# Shaping a nanobody against a phage protein

The target is a phage protein from Chloroflexota, or possibly one domain of it. Its binding site is mostly helical, with nonpolar side chains lying among small polar and acidic ones.

Target sequence: MSDQLDETLKEKYKDISFDRFVKQWQYDAVSSAGVVHSSITMLVNMIENEEDIDLEEIKTILEIALQSNENTIKKIRFAAKFIEDQTLAKDS

Starting nanobody: QVQLQESGGGLVQAGGSLRLSCAASGNILLFMPKGWYRQAPGKEREFVAGITVAGRTDYADSVKGRFTISRDNAKNTVYLQMNSLKPEDTAVYYCAVSRRYRGILGGSVDYWGQGTQVTVSS

The two are predicted to dock like this:
Amino acid sequence: MSDQLDETLKEKYKDISFDRFVKQWQYDAVSSAGVVHSSITMLVNMIENEEDIDLEEIKTILEIALQSNENTIKKIRFAAKFIEDQTLAKDS
Amino acid sequence: QVQLQESGGGLVQAGGSLRLSCAASGNILLFMPKGWYRQAPGKEREFVAGITVAGRTDYADSVKGRFTISRDNAKNTVYLQMNSLKPEDTAVYYCAVSRRYRGILGGSVDYWGQGTQVTVSS
Repeated sequence: MSDQLDETLKEKYKDISFDRFVKQWQYDAVSSAGVVHSSITMLVNMIENEEDIDLEEIKTILEIALQSNENTIKKIRFAAKFIEDQTLAKDS
Repeated sequence: QVQLQESGGGLVQAGGSLRLSCAASGNILLFMPKGWYRQAPGKEREFVAGITVAGRTDYADSVKGRFTISRDNAKNTVYLQMNSLKPEDTAVYYCAVSRRYRGILGGSVDYWGQGTQVTVSS
């Protein structure tokens, strides 16, 4: 399986310095992980309050959470490659 | 912090249209049901419209067919398109957010906006 990085992330972090990357990446990753956390919190709240639960509402929340989790994974993979490339540039 | 920022109010002639917006900040509000209430001078605050994260809607009978509520989950924003406005629609309009949709419908709201004035002249 190829180690292809997400094209949107490549464009977002194009020509960025290492220290700016660390700060910006941290905010970006925490944000998308935060959406996953908030979705789980909302689902727990729906169950705890014993309201009529509409499966379409649950599905919508889960779909948003799944997309944001995938985005978080992509950001982690991107950071690993960015750090690797930074180390190689330093040695040159 | 949690904030609700309303916009789009103003003065309009009867038969005209306005579009209200309420931008919510904070991930905790992203999934919550949202709605609009209104209060005319000397009257109790009344439900206007509500919407869930999946887009299910409810309207007060007095606005059905004239008002449309919508939401943009990516922007954490809810809208109220108000058409065929009447002088009776004159009120302060409040954005409302609740953990429970029944709270939107029944006035047990967790977060209120500051309100935006809508005035419909005859």

All structures and outcomes here are computed from models of the interface, not measured. Residues are numbered sequentially along each chain, without an antibody numbering scheme. Every mutation is in the binder's loops (CDR1, CDR2 and CDR3), and each variant is made from and compared with the best design so far.

## CDR3 and CDR2

Are R100T and Y101R predicted to strengthen or weaken binding, given that binder R100 forms a salt bridge with target E51 and Y101 only grazes it? They are predicted to strengthen it, and both are kept. T100 brushes target N49, while R101 has no lasting partner. These contacts do not explain the gain.

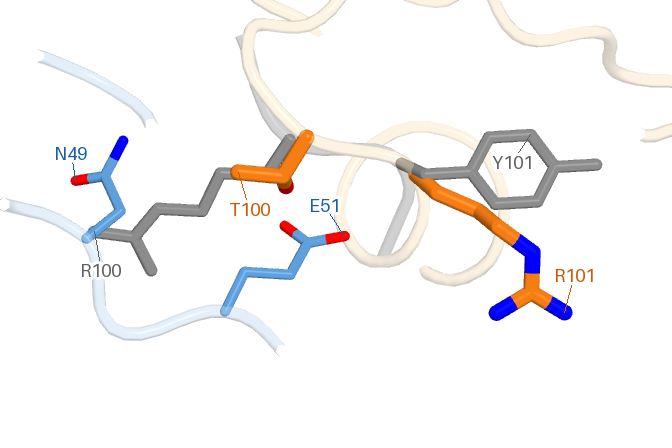
R100T and Y101R beside target N49 and E51, with old side chains gray, new ones orange and target residues blue. Throughout, dashed lines are the polar contacts of just the one model drawn; only those that persist from model to model count as bonds in the text.

Binder V53 rests against target T60 and I61, and T100 brushes target N49: do V53L and T100R make a better, worse or equivalent binder? A far worse one, by prediction. The nanobody cannot be placed reliably. Arginine at 100 was compatible with the starting complex, so crowding by the larger leucine is a plausible cause.

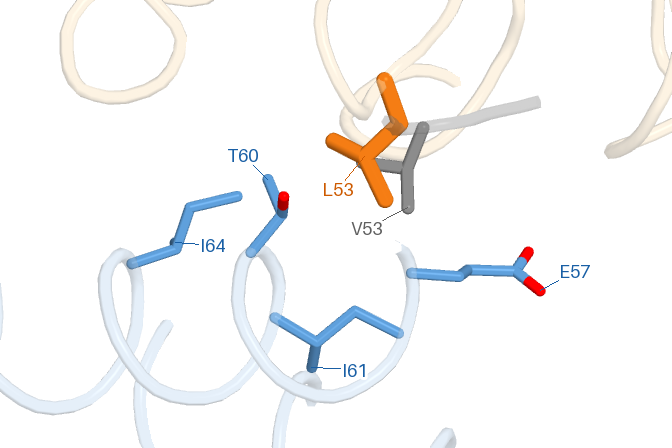
V53L beside target E57, T60, I61 and I64.

What is the impact of V53I with R101G, replacing the valine on target T60 and I61 and an arginine with no stable contact? Strongly negative, the prediction suggests, with no convincing complex. Isoleucine's extra carbon may fit poorly, or glycine may make CDR3 too flexible.

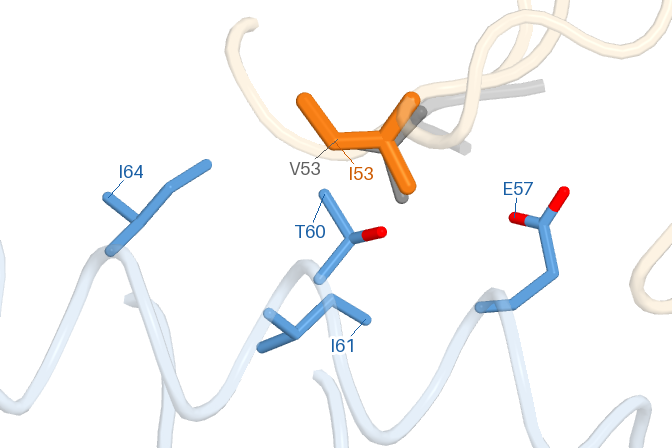
V53I beside target E57, T60, I61 and I64.

## CDR1 and the surface around target V35 and M42

Are N27T and T100H likely to hurt, when binder N27 lies against target V35 and T100 just reaches target N49? Yes, predicted binding weakens. T27 hydrogen-bonds to target S38, and H100 meets target N49 and hydrogen-bonds to E50. Binder V53 gains contact with target E57, but binder A54 loses its backbone hydrogen bond there. The new polar contacts may not repay the losses at V35 and E57.

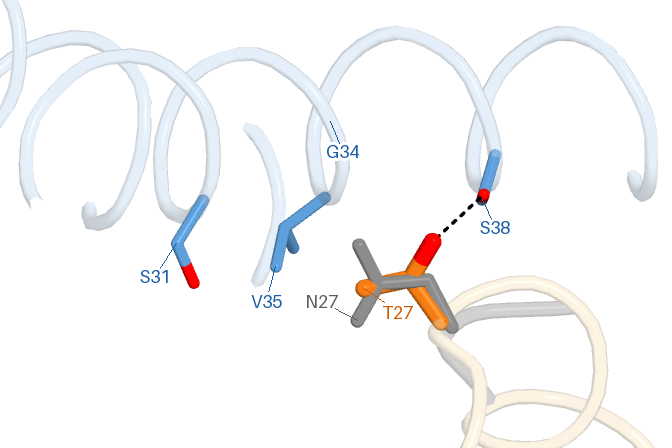
N27T beside target S31, G34, V35 and S38.

Binder N27 touches target V35, while F31 nestles among target V35, S38, S39, M42, I61 and I64: should N27S and F31M strengthen or weaken binding? They are predicted to weaken it. S27 hardly reaches V35, and M31 retains only S39 and M42. A flexible methionine probably covers this patch less well than a broad aromatic ring, though the shorter serine may contribute.

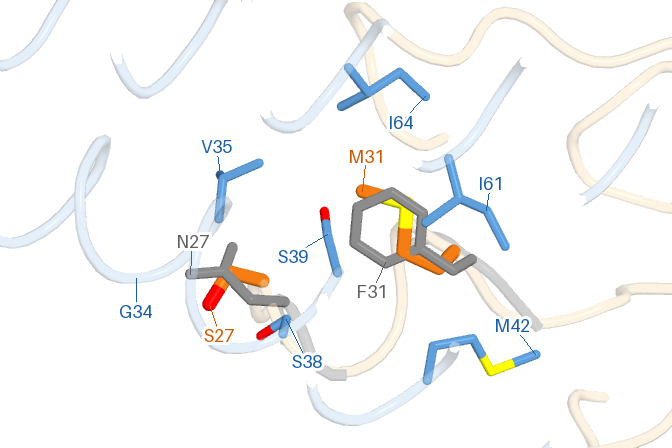
F31M and N27S beside target V35, S38, S39, M42, I61 and I64.

Is the binder better, worse or equivalent with P33D and R101Y, replacing a proline that skims target M42 and an arginine without a regular partner? It is predicted to be far worse, with no dependable binding position. Tyrosine at 101 was present at the start, so suspicion leans toward aspartate, which removes proline's backbone restraint and puts charge near a nonpolar side chain.

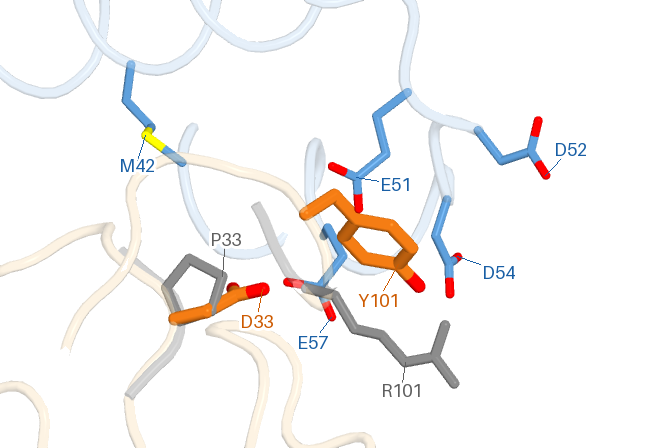
R101Y and P33D laid onto the earlier design's pose, with target M42, E51, D52, D54 and E57.

How do K34R and V53L affect binding, given that binder K34 has no consistent contact and V53 sits on target T60 and I61? Negatively, according to the prediction. R34 remains unengaged, while L53 touches target T60, I61 and I64 and makes a backbone hydrogen bond to E57. Binder I28 and M32 gain contact with target S38 and M42, respectively, but binder T52 stops packing against E57. Leucine can be accommodated, then, though perhaps only by shifting its neighbors.

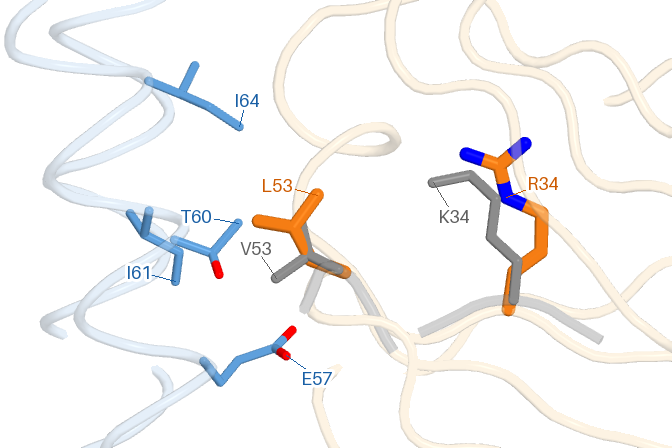
V53L and K34R beside target E57, T60, I61 and I64.

Binder L30 lightly touches target V35 and I64, as R99 does target M42: are L30I and R99W likely to hurt the interaction? No, they are predicted to help, and both carry forward. I30 settles against V35, W99 lies on target M42 and N45, and binder I28 gains packing with target S38 and M42. Tryptophan's flat ring probably suits methionine better than charged arginine does, although either mutation could drive the gain.

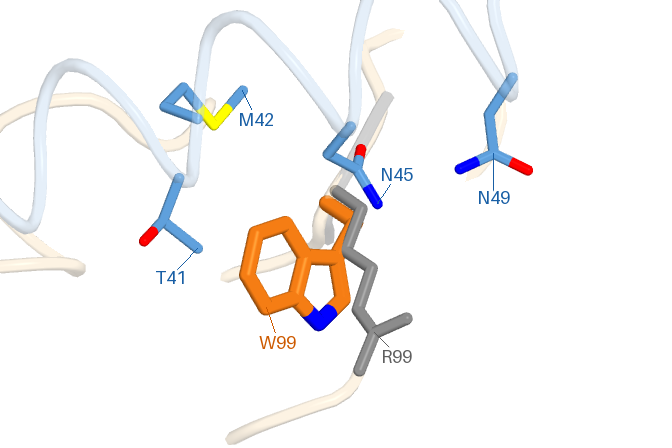
R99W beside target T41, M42, N45 and N49.

Do N27R and I30N strengthen or weaken binding, with binder N27 now against target G34 and V35, and I30 also on V35? They are predicted to weaken it greatly, and no trustworthy arrangement emerges. Arginine may be too long for this spot, while asparagine gives the target valine a polar neighbor in place of a hydrophobic one.

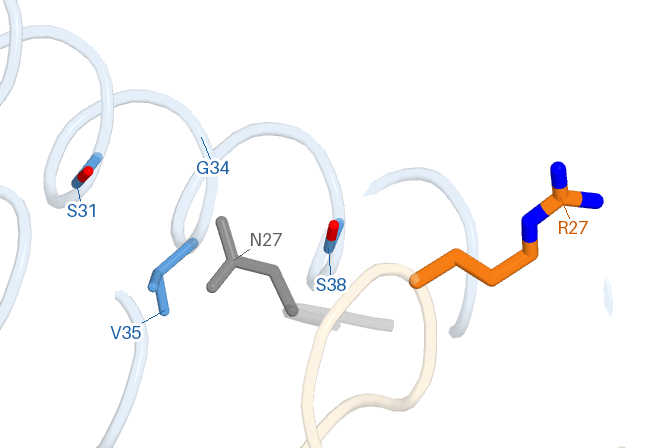
N27R laid onto the earlier design's pose, with target S31, G34, V35 and S38.

## The loops across the helical face

Binder F31 spans the patch around target M42 and I61, and V53 meets target T60 and I61 while its backbone bonds to E57: is the F31L, V53Y variant better, worse or equivalent? Far worse, as modelled, with its placement uncertain. Leucine may underfill the phenylalanine's space, and tyrosine may overfill the valine's.

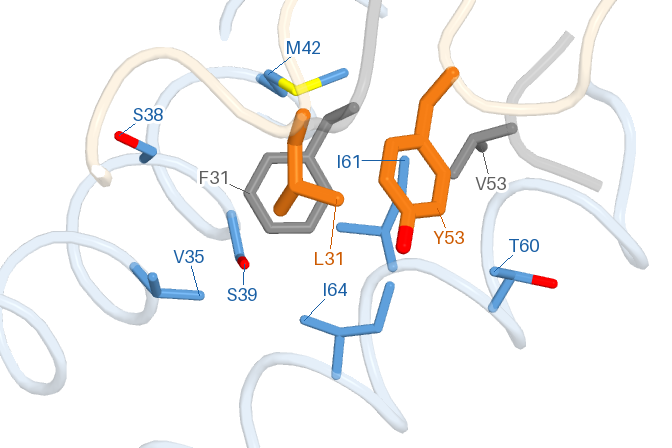
F31L and V53Y beside target V35, S38, S39, M42, T60, I61 and I64.

What is the effect of V53L and W99R, changing the valine at target E57, T60 and I61 and the tryptophan on target M42 and N45? The predicted effect is strongly negative, leaving no well-defined complex. Losing the ring over M42 may compound an awkward fit at 53.

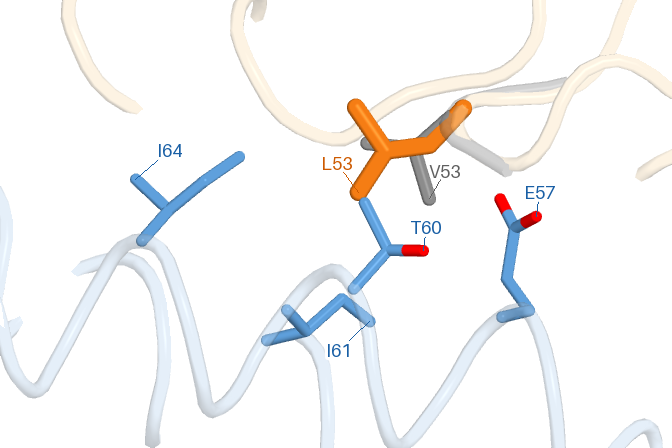
V53L beside target E57, T60, I61 and I64.

Would I30H and G55D hurt, given that binder I30 leans on target V35 and G55 has no persistent contact? Yes, predicted binding falls sharply, and the nanobody finds no clear position. Histidine may suit valine poorly. Aspartate could also strain CDR2 or be repelled by the acidic target surface that this loop faces.

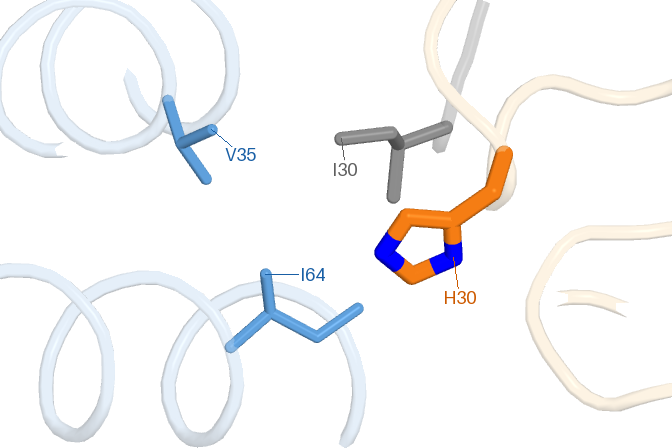
I30H beside target V35 and I64.

Binder I28 lies along target S38, T41 and M42 with a backbone hydrogen bond to S38, while T52 touches and hydrogen-bonds to target E57: do I28H and T52Y strengthen or weaken binding? They are predicted to weaken it. H28 keeps the backbone bond but packs against target G34 instead, and Y52 scarcely meets E57. Binder N27 trades target V35 for S31, and binder F31 loses target S38 and S39. Although binder M32 and V53 gain contact with target M42 and E57, respectively, the bulkier rings seem to unsettle the fit.

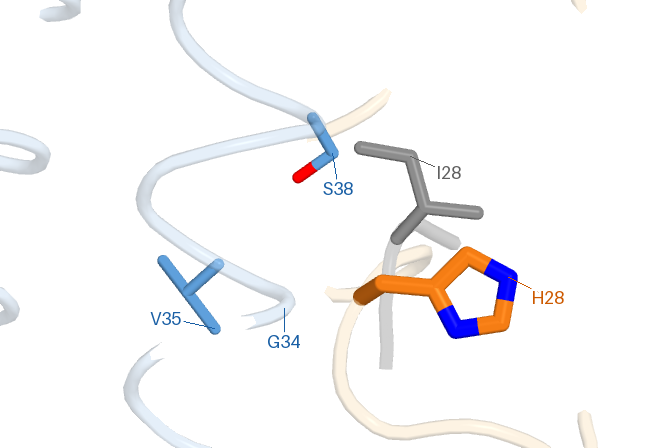
I28H with the old binder laid onto the new pose, beside target G34, V35 and S38.

Do N27D and A54F give a better, worse or equivalent binder, when N27 touches target G34 and V35, and A54 sits against target E56 and E57, bonding to E57 through its backbone? The prediction is far worse, with no reliable docking. Phenylalanine may be too large for this close approach, and aspartate's charge may be costly beside valine.

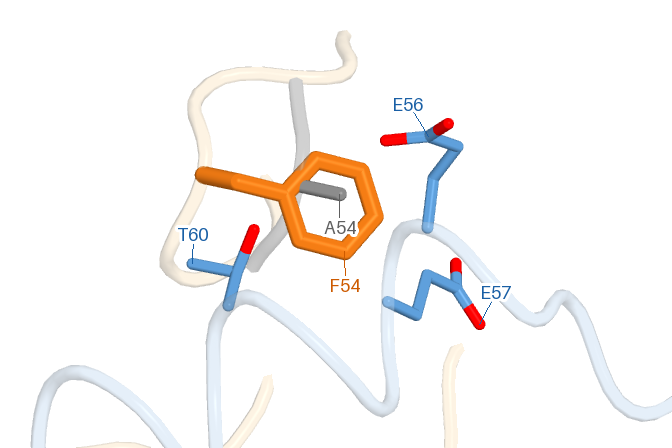
A54F beside target E56, E57 and T60.

What impact do N27H and L29A have, replacing the asparagine on target G34 and V35 and a leucine with no stable target contact? A positive one, by prediction, and both are kept. H27 retains those neighbors and adds packing and a hydrogen bond with target S31, while A29 remains unengaged. Histidine's polar ring plausibly suits this mixed surface, though an indirect benefit from alanine is possible.

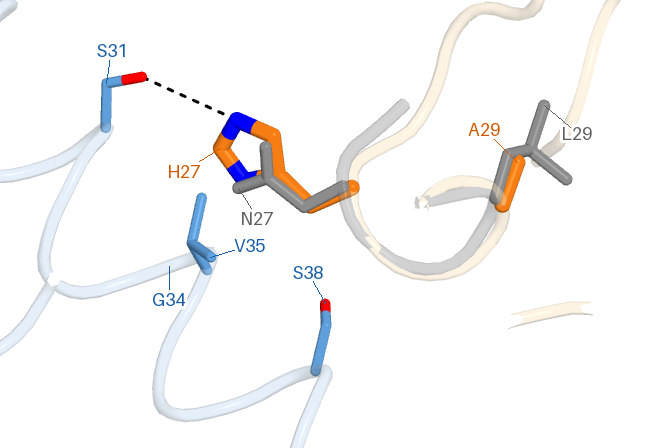
N27H and L29A beside target S31, G34, V35 and S38.

Binder W99 covers target M42 and N45, and T100 now has no regular partner: are W99H and T100D likely to hurt? Yes, binding is expected to weaken. H99 only grazes M42, and D100 makes no lasting contact. Binder V53 and A54 lose their backbone bonds to target E57, and V53 trades packing against target T60 for E57. The smaller ring may provide too little cover, while aspartate adds negative charge near an acidic surface.

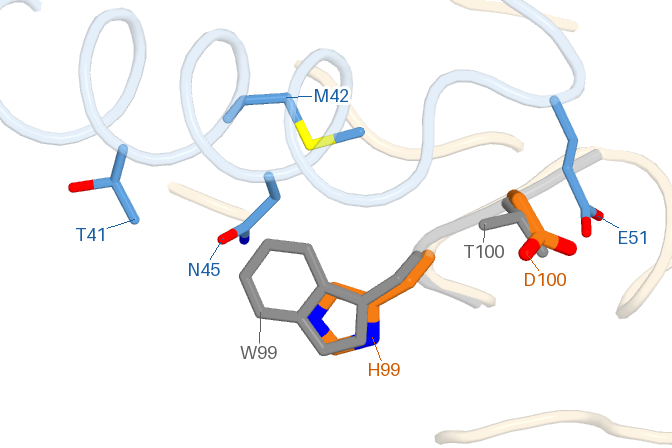
W99H and T100D beside target T41, M42, N45 and E51.

Should P33S and R101S strengthen or weaken binding, when binder P33 merely skims target M42 and R101 holds no target residue? They are predicted to weaken it greatly, leaving the complex ill-defined. Direct contacts do not explain this, but either residue may help shape its loop.

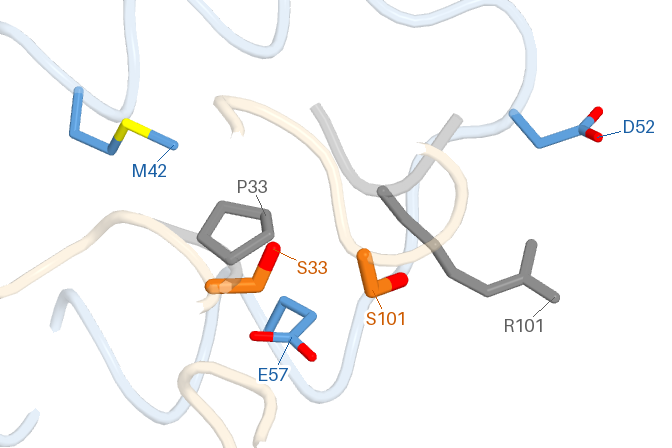
R101S and P33S beside target M42, D52 and E57.

## The whole interface

The best design overall carries N27H, L29A, L30I, R99W, R100T and Y101R. It is predicted to bind far better than the starting nanobody, and its interface is modelled with confidence.

Final sequence: QVQLQESGGGLVQAGGSLRLSCAASGHIAIFMPKGWYRQAPGKEREFVAGITVAGRTDYADSVKGRFTISRDNAKNTVYLQMNSLKPEDTAVYYCAVSWTRRGILGGSVDYWGQGTQVTVSS

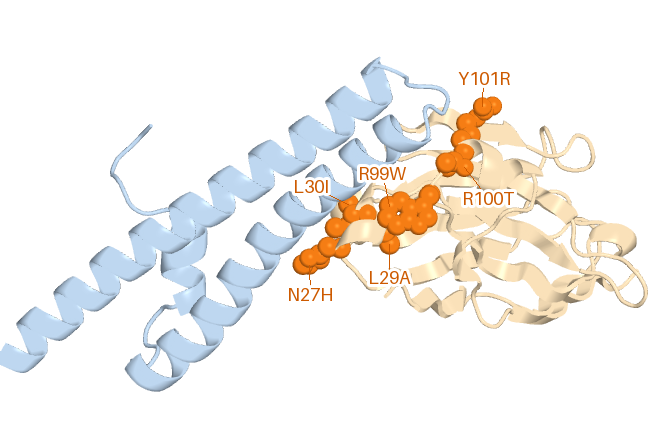
The final complex, with the target pale blue, the binder pale orange and side chains that differ from the start as orange spheres.

What does this target want from a binder? The predictions favor hydrophobic cover around target V35, M42, I61 and I64. Binder F31 provides a central aromatic ring, supported by branched I28 and I30, a broad W99 over target M42 and N45, and framework N73 against target I64. At binder position 27, they favor histidine, which can both pack and hydrogen-bond to target S31.

Near target E57, T60 and I61, the predictions favor compact binder residues: T52 for its hydrogen bond, and V53 and A54 for close packing and backbone bonds. They disfavor enlarging these residues, shrinking the side chains at 31 or 99, making 28 or 30 polar, adding aspartate to the loops, or replacing P33 or R101. Because the mutations came in pairs, each single-position preference remains an inference.